How can an antibody grip a surface that mixes aromatic rings, small residues, polar amides and opposite charges? It must cover the nonpolar parts while giving any polar group it buries a partner. That is the problem posed by this site on a lipoprotein from Gammaproteobacteria.

Target sequence: MIAKWTAALLMGALAWGSCTAQAEEARPPVADKVVAYQGQQGLKVWTLRIGEAAAGEALLQVEGLDHDWDRLIHKVKVEKSARDSRYSTELNGSKYVILIVRDGWGELYLPGEQQTRQVAYSESLSSAGEPQAFLTDYLEQK

Starting antibody Fv: VH: QVQLLESGAVLARPGTSVKISCKASGFTLTDHDIHWVKQRPGQGLEWIGGNIKDKGEIMYDPKFQGRVTITADTSTSTVFMELSSLRSEDTAVYYCARLMGSDLDYWGQGTLVTVSS VL: DIQMTQSPSSLSASVGDRVTITCKASQDIRNKLSWYQQKPEKAPKSLIYYAFALQDGVPSRFSGSGSGTDYTLTISSLQPEDFATYYCLQLDSDGATFGGGTKVEIK

Binder residues are marked HC (heavy chain) or LC (light chain) and numbered sequentially along each chain; unmarked residues belong to the target. All structures and binding effects here are computed, not measured, and may be mistaken.

The site spans strand residues Gln38 to Gln40, Arg102, Trp105 and Gln118 to Tyr121, with adjoining loops and helical Glu123 and Ser124. Each step mutates the best design so far and is compared with it.

## Step 1: LC Y50L

Can leucine replace this CDR-L2 tyrosine?

Prediction: LC Y50L underperforms badly in silico and is dropped. The tyrosine hydrogen-bonds to the Asp103 backbone and packs against Gly104, Trp105 and Ala120. Leucine cannot make that bond, but with no reliable model of the complex, the cause is uncertain.

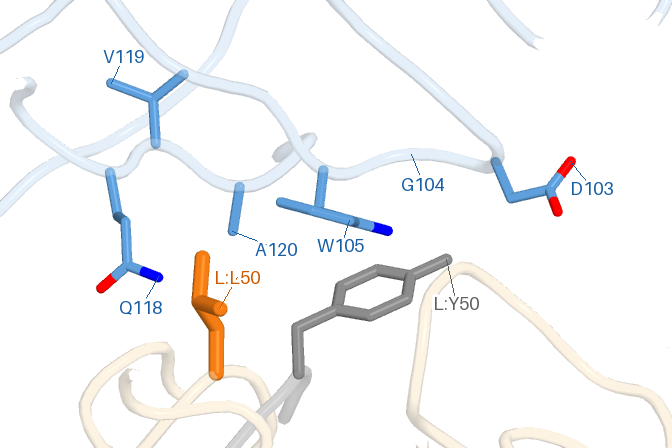
LC Y50L near Asp103, Gly104, Trp105 and Ala120, with the old side chain gray, the new one orange and target residues blue. These views use one predicted model apiece and draw its polar contacts as dashes; some don't hold up in repeat predictions, and the text doesn't count them.

## Step 2: LC F52E

What does a charge do nearby in CDR-L2?

Prediction: LC F52E greatly underperforms in silico, with no dependable binding geometry. Phenylalanine lies against Gln40, Gln118, Val119 and Ala120, none of which offers glutamate a countercharge. LC Phe52 stays.

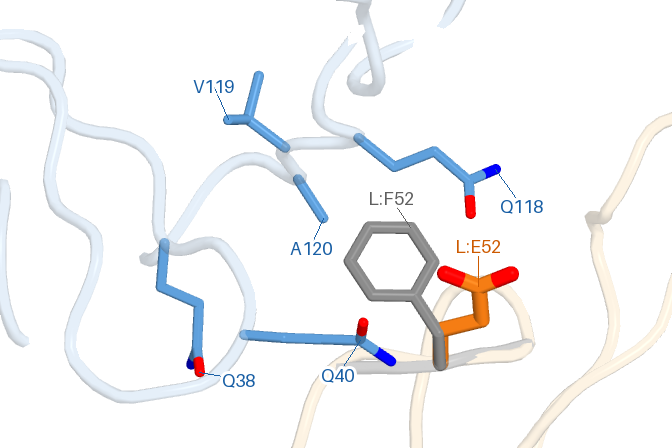
LC F52E laid onto the earlier design's pose, near Gln40, Gln118, Val119 and Ala120.

## Step 3: HC M100L

Does branching matter at this CDR-H3 position?

Prediction: HC M100L performs about the same in silico and is not adopted. Methionine grazes Tyr121 and Glu123, and leucine only Glu123, so there is probably little to lose.

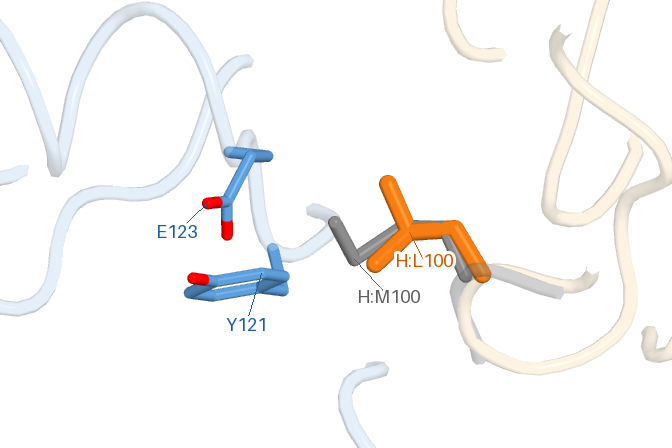
HC M100L beside Tyr121 and Glu123.

## Step 4: LC Y49L

Can a framework tyrosine become leucine?

Prediction: The design with LC Y49L underperforms severely in silico, so tyrosine remains. It hydrogen-bonds to Gln38 and the Tyr121 backbone, which leucine's side chain cannot do. The variant has no well-defined placement.

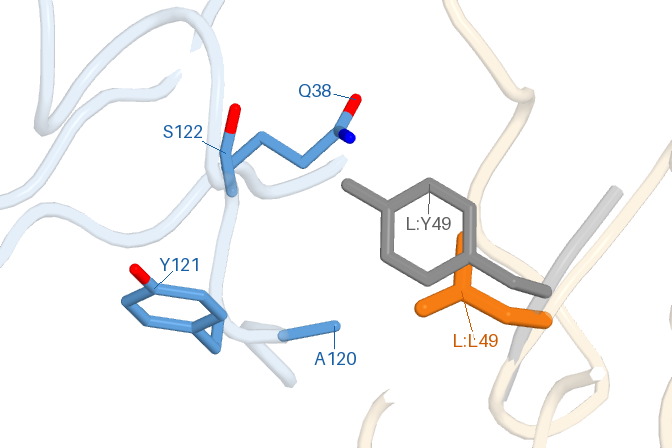
LC Y49L near Gln38 and Tyr121.

## Step 5: HC M100Y and LC N31Y

What happens with tyrosines in CDR-H3 and CDR-L1?

Prediction: Together, HC M100Y and LC N31Y underperform heavily in silico and are discarded. The methionine brushes Tyr121 and Glu123, and the asparagine brushes Trp105 and Gln118. Larger rings may crowd these edges, but the modelled complex is unreliable and neither mutation can be singled out.

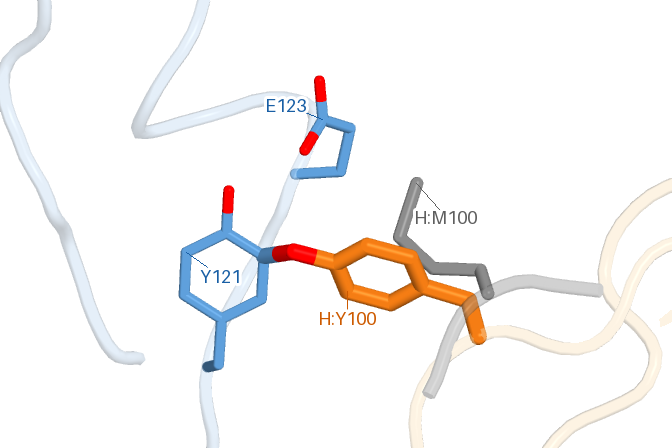
HC M100Y beside Tyr121 and Glu123.

## Step 6: LC D56F

Can a ring replace this CDR-L2 aspartate?

Prediction: LC D56F underperforms by a wide margin in silico and is rejected. Aspartate hydrogen-bonds to Ser124. Phenylalanine adds bulk and removes the acceptor, which may explain why no convincing complex emerges.

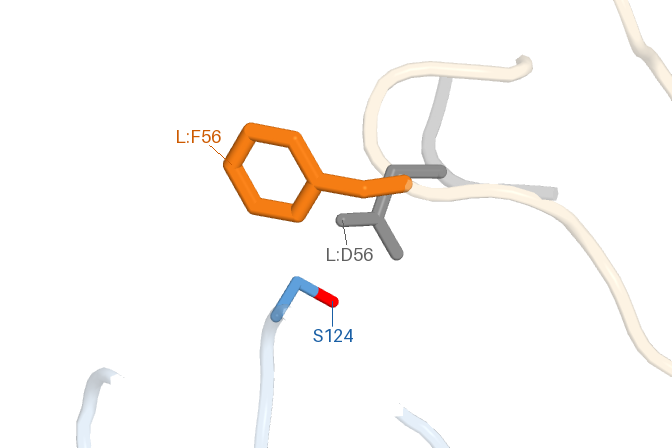
LC D56F beside Ser124.

## Step 7: LC F52Y

What difference does a hydroxyl make?

Prediction: LC F52Y sharply underperforms in silico, leaving its placement uncertain. The phenylalanine's fit against Gln40 and Gln118 to Ala120 may leave no room or partner for a hydroxyl. The starting design still leads.

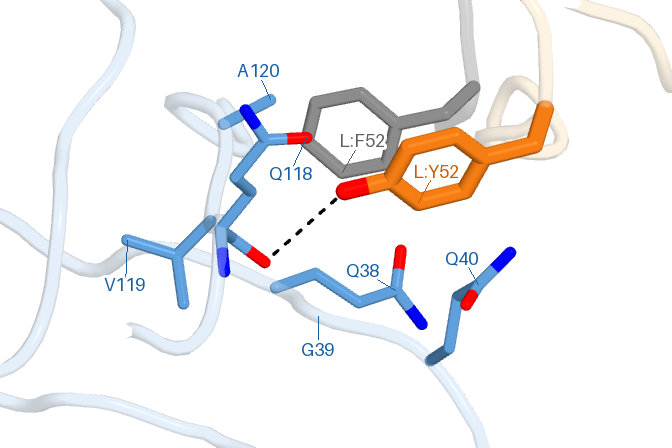
LC F52Y near Gln40, Gln118, Val119 and Ala120.

## Step 8: HC H32K

What does lysine do in CDR-H1?

Prediction: HC H32K outperforms the starting design in silico and is carried forward. Neither histidine nor lysine touches the target consistently, though LC Asn31 now packs against Trp105. Attraction to Glu123 is conceivable, but direct contacts at the mutated position do not explain the gain.

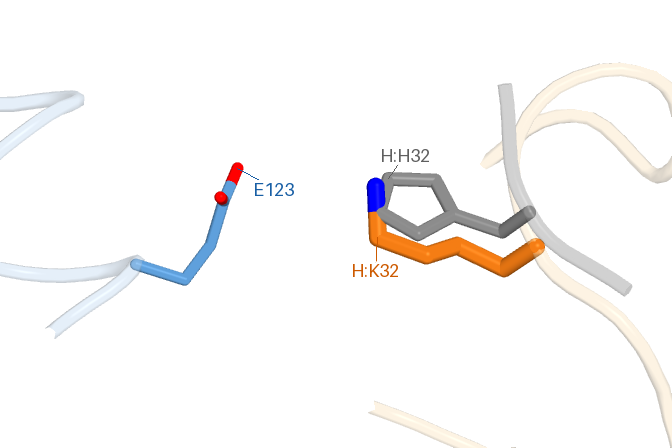
HC H32K with Glu123.

## Step 9: LC N31H

How does histidine compare with asparagine in CDR-L1?

Prediction: LC N31H outperforms in silico and joins the best design so far. Both residues pack against Trp105; the flat imidazole may suit the indole better while remaining polar.

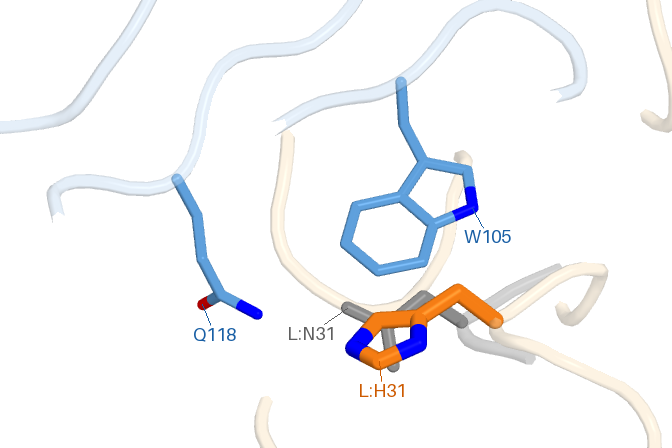
LC N31H near Trp105 and Gln118.

## Step 10: LC F52L

Can an aliphatic side chain replace this ring?

Prediction: LC F52L underperforms drastically in silico and is set aside. Phenylalanine now meets Trp105 as well as Gln118 to Ala120. Leucine yields no trustworthy arrangement, suggesting that hydrophobicity alone is insufficient.

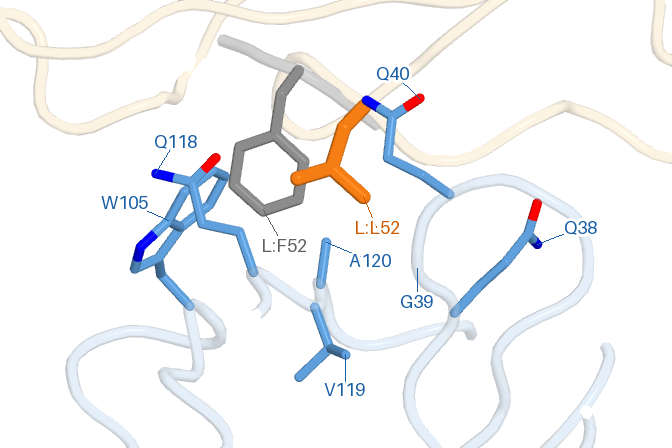
LC F52L near Trp105, Gln118, Val119 and Ala120.

## Step 11: LC Y50L and LC L54Q

What follows from changing these CDR-L2 residues together?

Prediction: LC Y50L with LC L54Q strongly outperforms in silico, and both are kept. LC Leu50 gives up the hydrogen bond and packing with Asp103 but still covers Gly104, Trp105 and Ala120. LC Gln54 preserves its predecessor's backbone hydrogen bond to Gln38, and LC Tyr49 gains packing against Ala120.

The bond to Asp103 is thus dispensable here, despite step 1. The difference could come from glutamine, the intervening mutations or their combination, so neither new mutation earns sole credit.

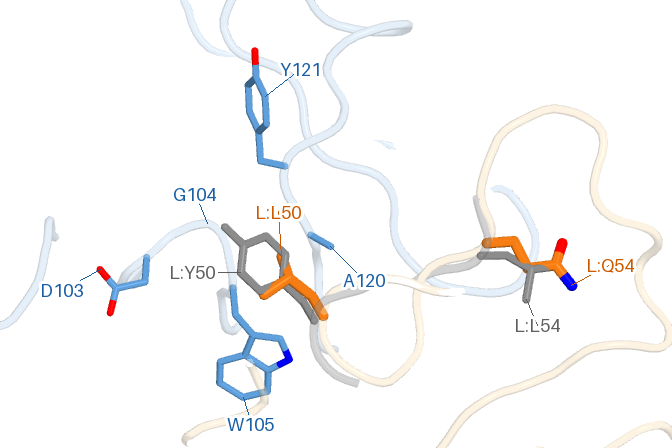
LC Y50L and LC L54Q, with Asp103, Gly104, Trp105, Ala120 and Tyr121.

## Step 12: LC H31Y

How does a larger ring fare against Trp105?

Prediction: LC H31Y underperforms in silico, so histidine stays. Both rings pack against Trp105. Tyrosine may fit less comfortably, though the contacts reveal no cause.

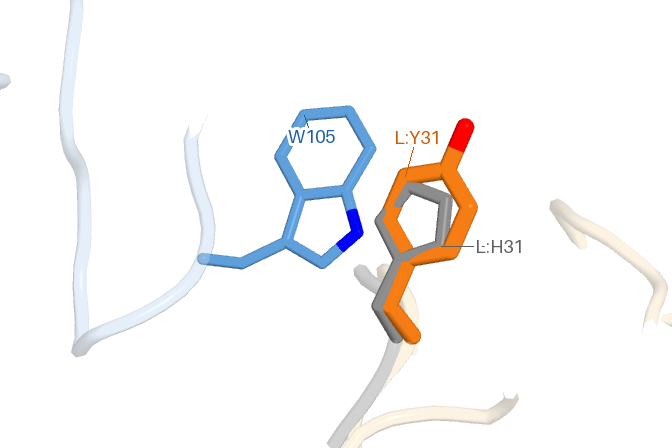
LC H31Y beside Trp105.

## Step 13: LC F52H

Can imidazole stand in for phenyl?

Prediction: LC F52H falls far short, underperforming in silico without a credible complex. The retained phenylalanine now spans Gly39, Gln40, Trp105 and Gln118 to Ala120. Histidine is probably too small and polar for that patch.

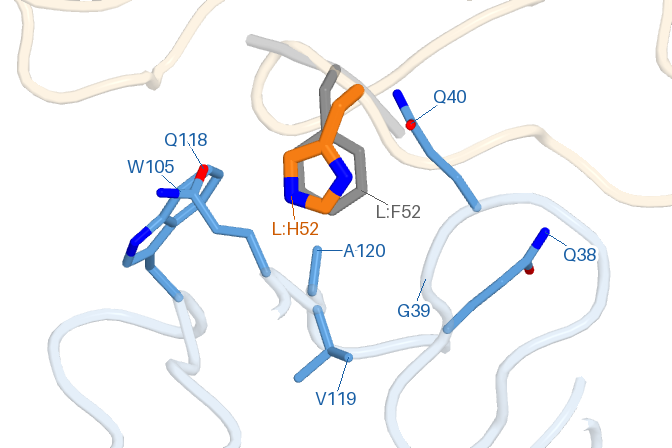
LC F52H near Gly39, Gln40, Trp105 and Gln118 to Ala120.

## Step 14: LC Y49R

Can arginine do this tyrosine's job?

Prediction: LC Y49R underperforms in silico and is not kept. Arginine preserves the hydrogen bonds to Gln38 and the Tyr121 backbone but loses the packing against Ala120 and Tyr121. LC Asp56 also loses its bond to Ser124. The ring seems to matter alongside the hydrogen bonds.

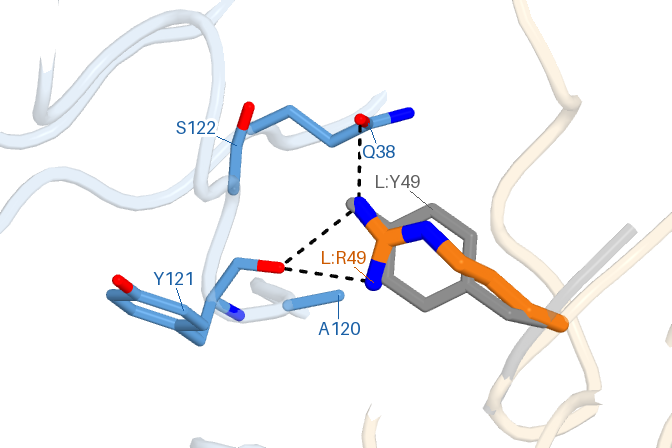
LC Y49R near Gln38, Ala120 and Tyr121.

## Step 15: LC Y49K

What about lysine at the same position?

Prediction: LC Y49K underperforms markedly in silico, with no settled binding mode, and tyrosine stays. A flexible amine probably cannot reproduce its combination of flat packing and bonds to Gln38 and Tyr121.

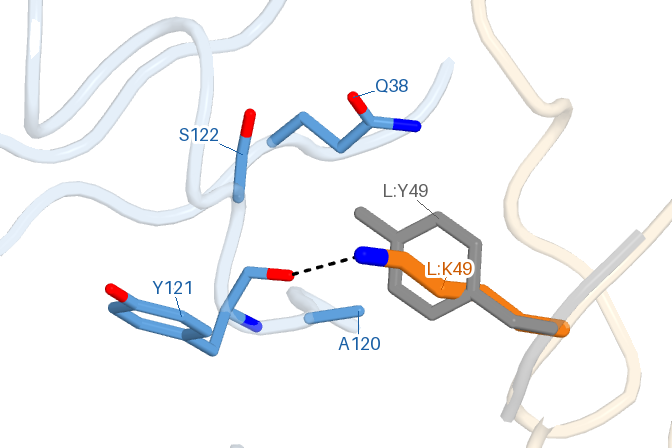
LC Y49K near Gln38, Ala120 and Tyr121.

## Step 16: LC H31L

Does leucine suit the Trp105 contact?

Prediction: A large setback follows: LC H31L underperforms in silico and is dropped. Leucine still touches Trp105, but LC Leu50 loses Gly104, and LC Arg30's charge no longer sits close to Arg102. The neighboring contacts appear sensitive to shape here.

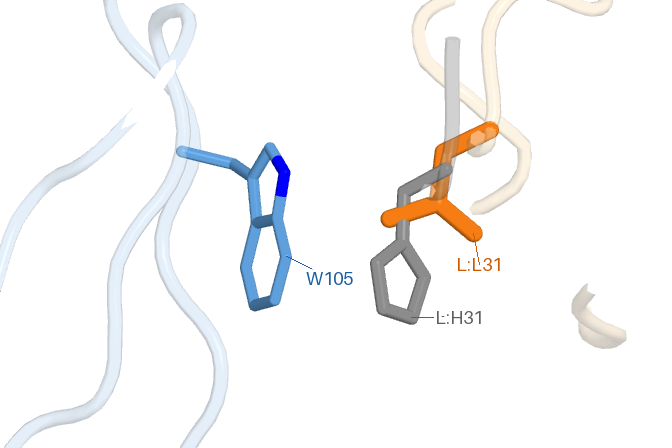
LC H31L beside Trp105.

## Step 17: LC R30D

What does reversing a CDR-L1 charge do?

Prediction: LC R30D underperforms in silico, so arginine remains. Arginine forms a salt bridge with Asp103 and packs against Arg102 despite their like charges. Aspartate bridges to Arg102 but sits near Asp103, trading one repulsion for another. LC His31 gains a hydrogen bond to Gln118, while LC Phe52 loses Gly39 and Gln40 and LC Ala53 loses Gln38. That lost packing may outweigh the new bond.

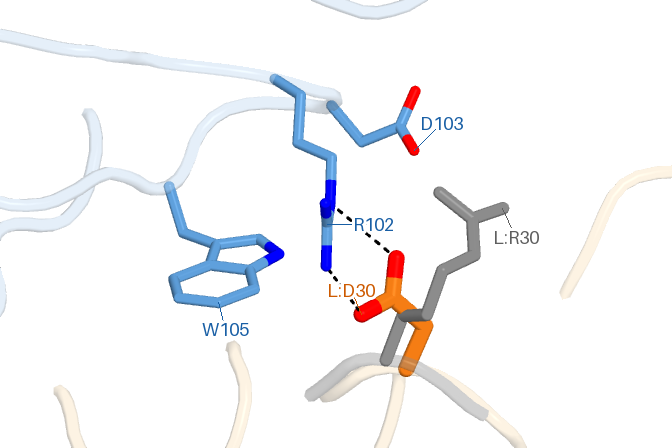
LC R30D near Arg102, Asp103 and Trp105.

## What the predictions favor

The best design comes from step 11 and carries HC H32K with LC N31H, Y50L and L54Q. It far outperforms the start in silico, with a confidently modelled interface.

Final sequence: VH: QVQLLESGAVLARPGTSVKISCKASGFTLTDKDIHWVKQRPGQGLEWIGGNIKDKGEIMYDPKFQGRVTITADTSTSTVFMELSSLRSEDTAVYYCARLMGSDLDYWGQGTLVTVSS VL: DIQMTQSPSSLSASVGDRVTITCKASQDIRHKLSWYQQKPEKAPKSLIYLAFAQQDGVPSRFSGSGSGTDYTLTISSLQPEDFATYYCLQLDSDGATFGGGTKVEIK

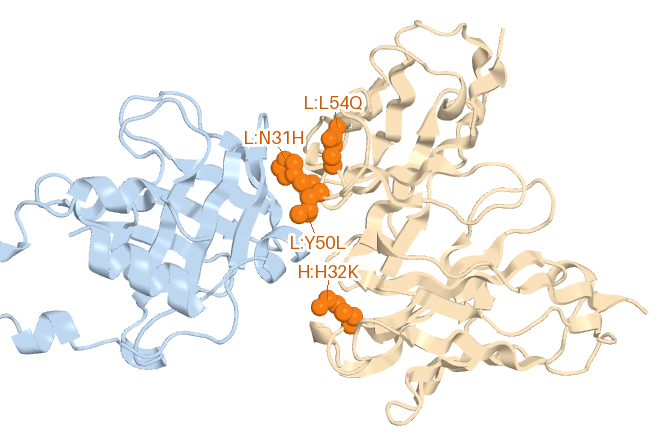
The whole final complex, with the target pale blue, the binder pale orange and side chains that differ from the start as orange spheres.

The predictions favor an interface carried mainly by CDR-L2 and its neighboring framework. LC 52 calls for phenylalanine's nonpolar ring across Gly39, Gln40, Trp105 and Gln118 to Ala120. LC 49 calls for tyrosine, which both packs and hydrogen-bonds, linking Gln38 with Tyr121. Compact, polar histidine suits Trp105 at LC 31, and LC Asp56 supplies an acceptor for Ser124. Leucine at LC 50 is favored only as tested, alongside LC Gln54 and the earlier mutations.

Around this core, the final model places positive side chains against the target's acids: LC Arg30 and LC Lys32 at Asp103, and HC Lys32 at Glu123. HC 100 accepts methionine or leucine.

The predictions argue against replacing LC Phe52 or LC Tyr49 even with similar residues, against tyrosine or leucine at LC 31 and phenylalanine at LC 56, and against reversing a charge to suit Arg102 while overlooking Asp103 beside it.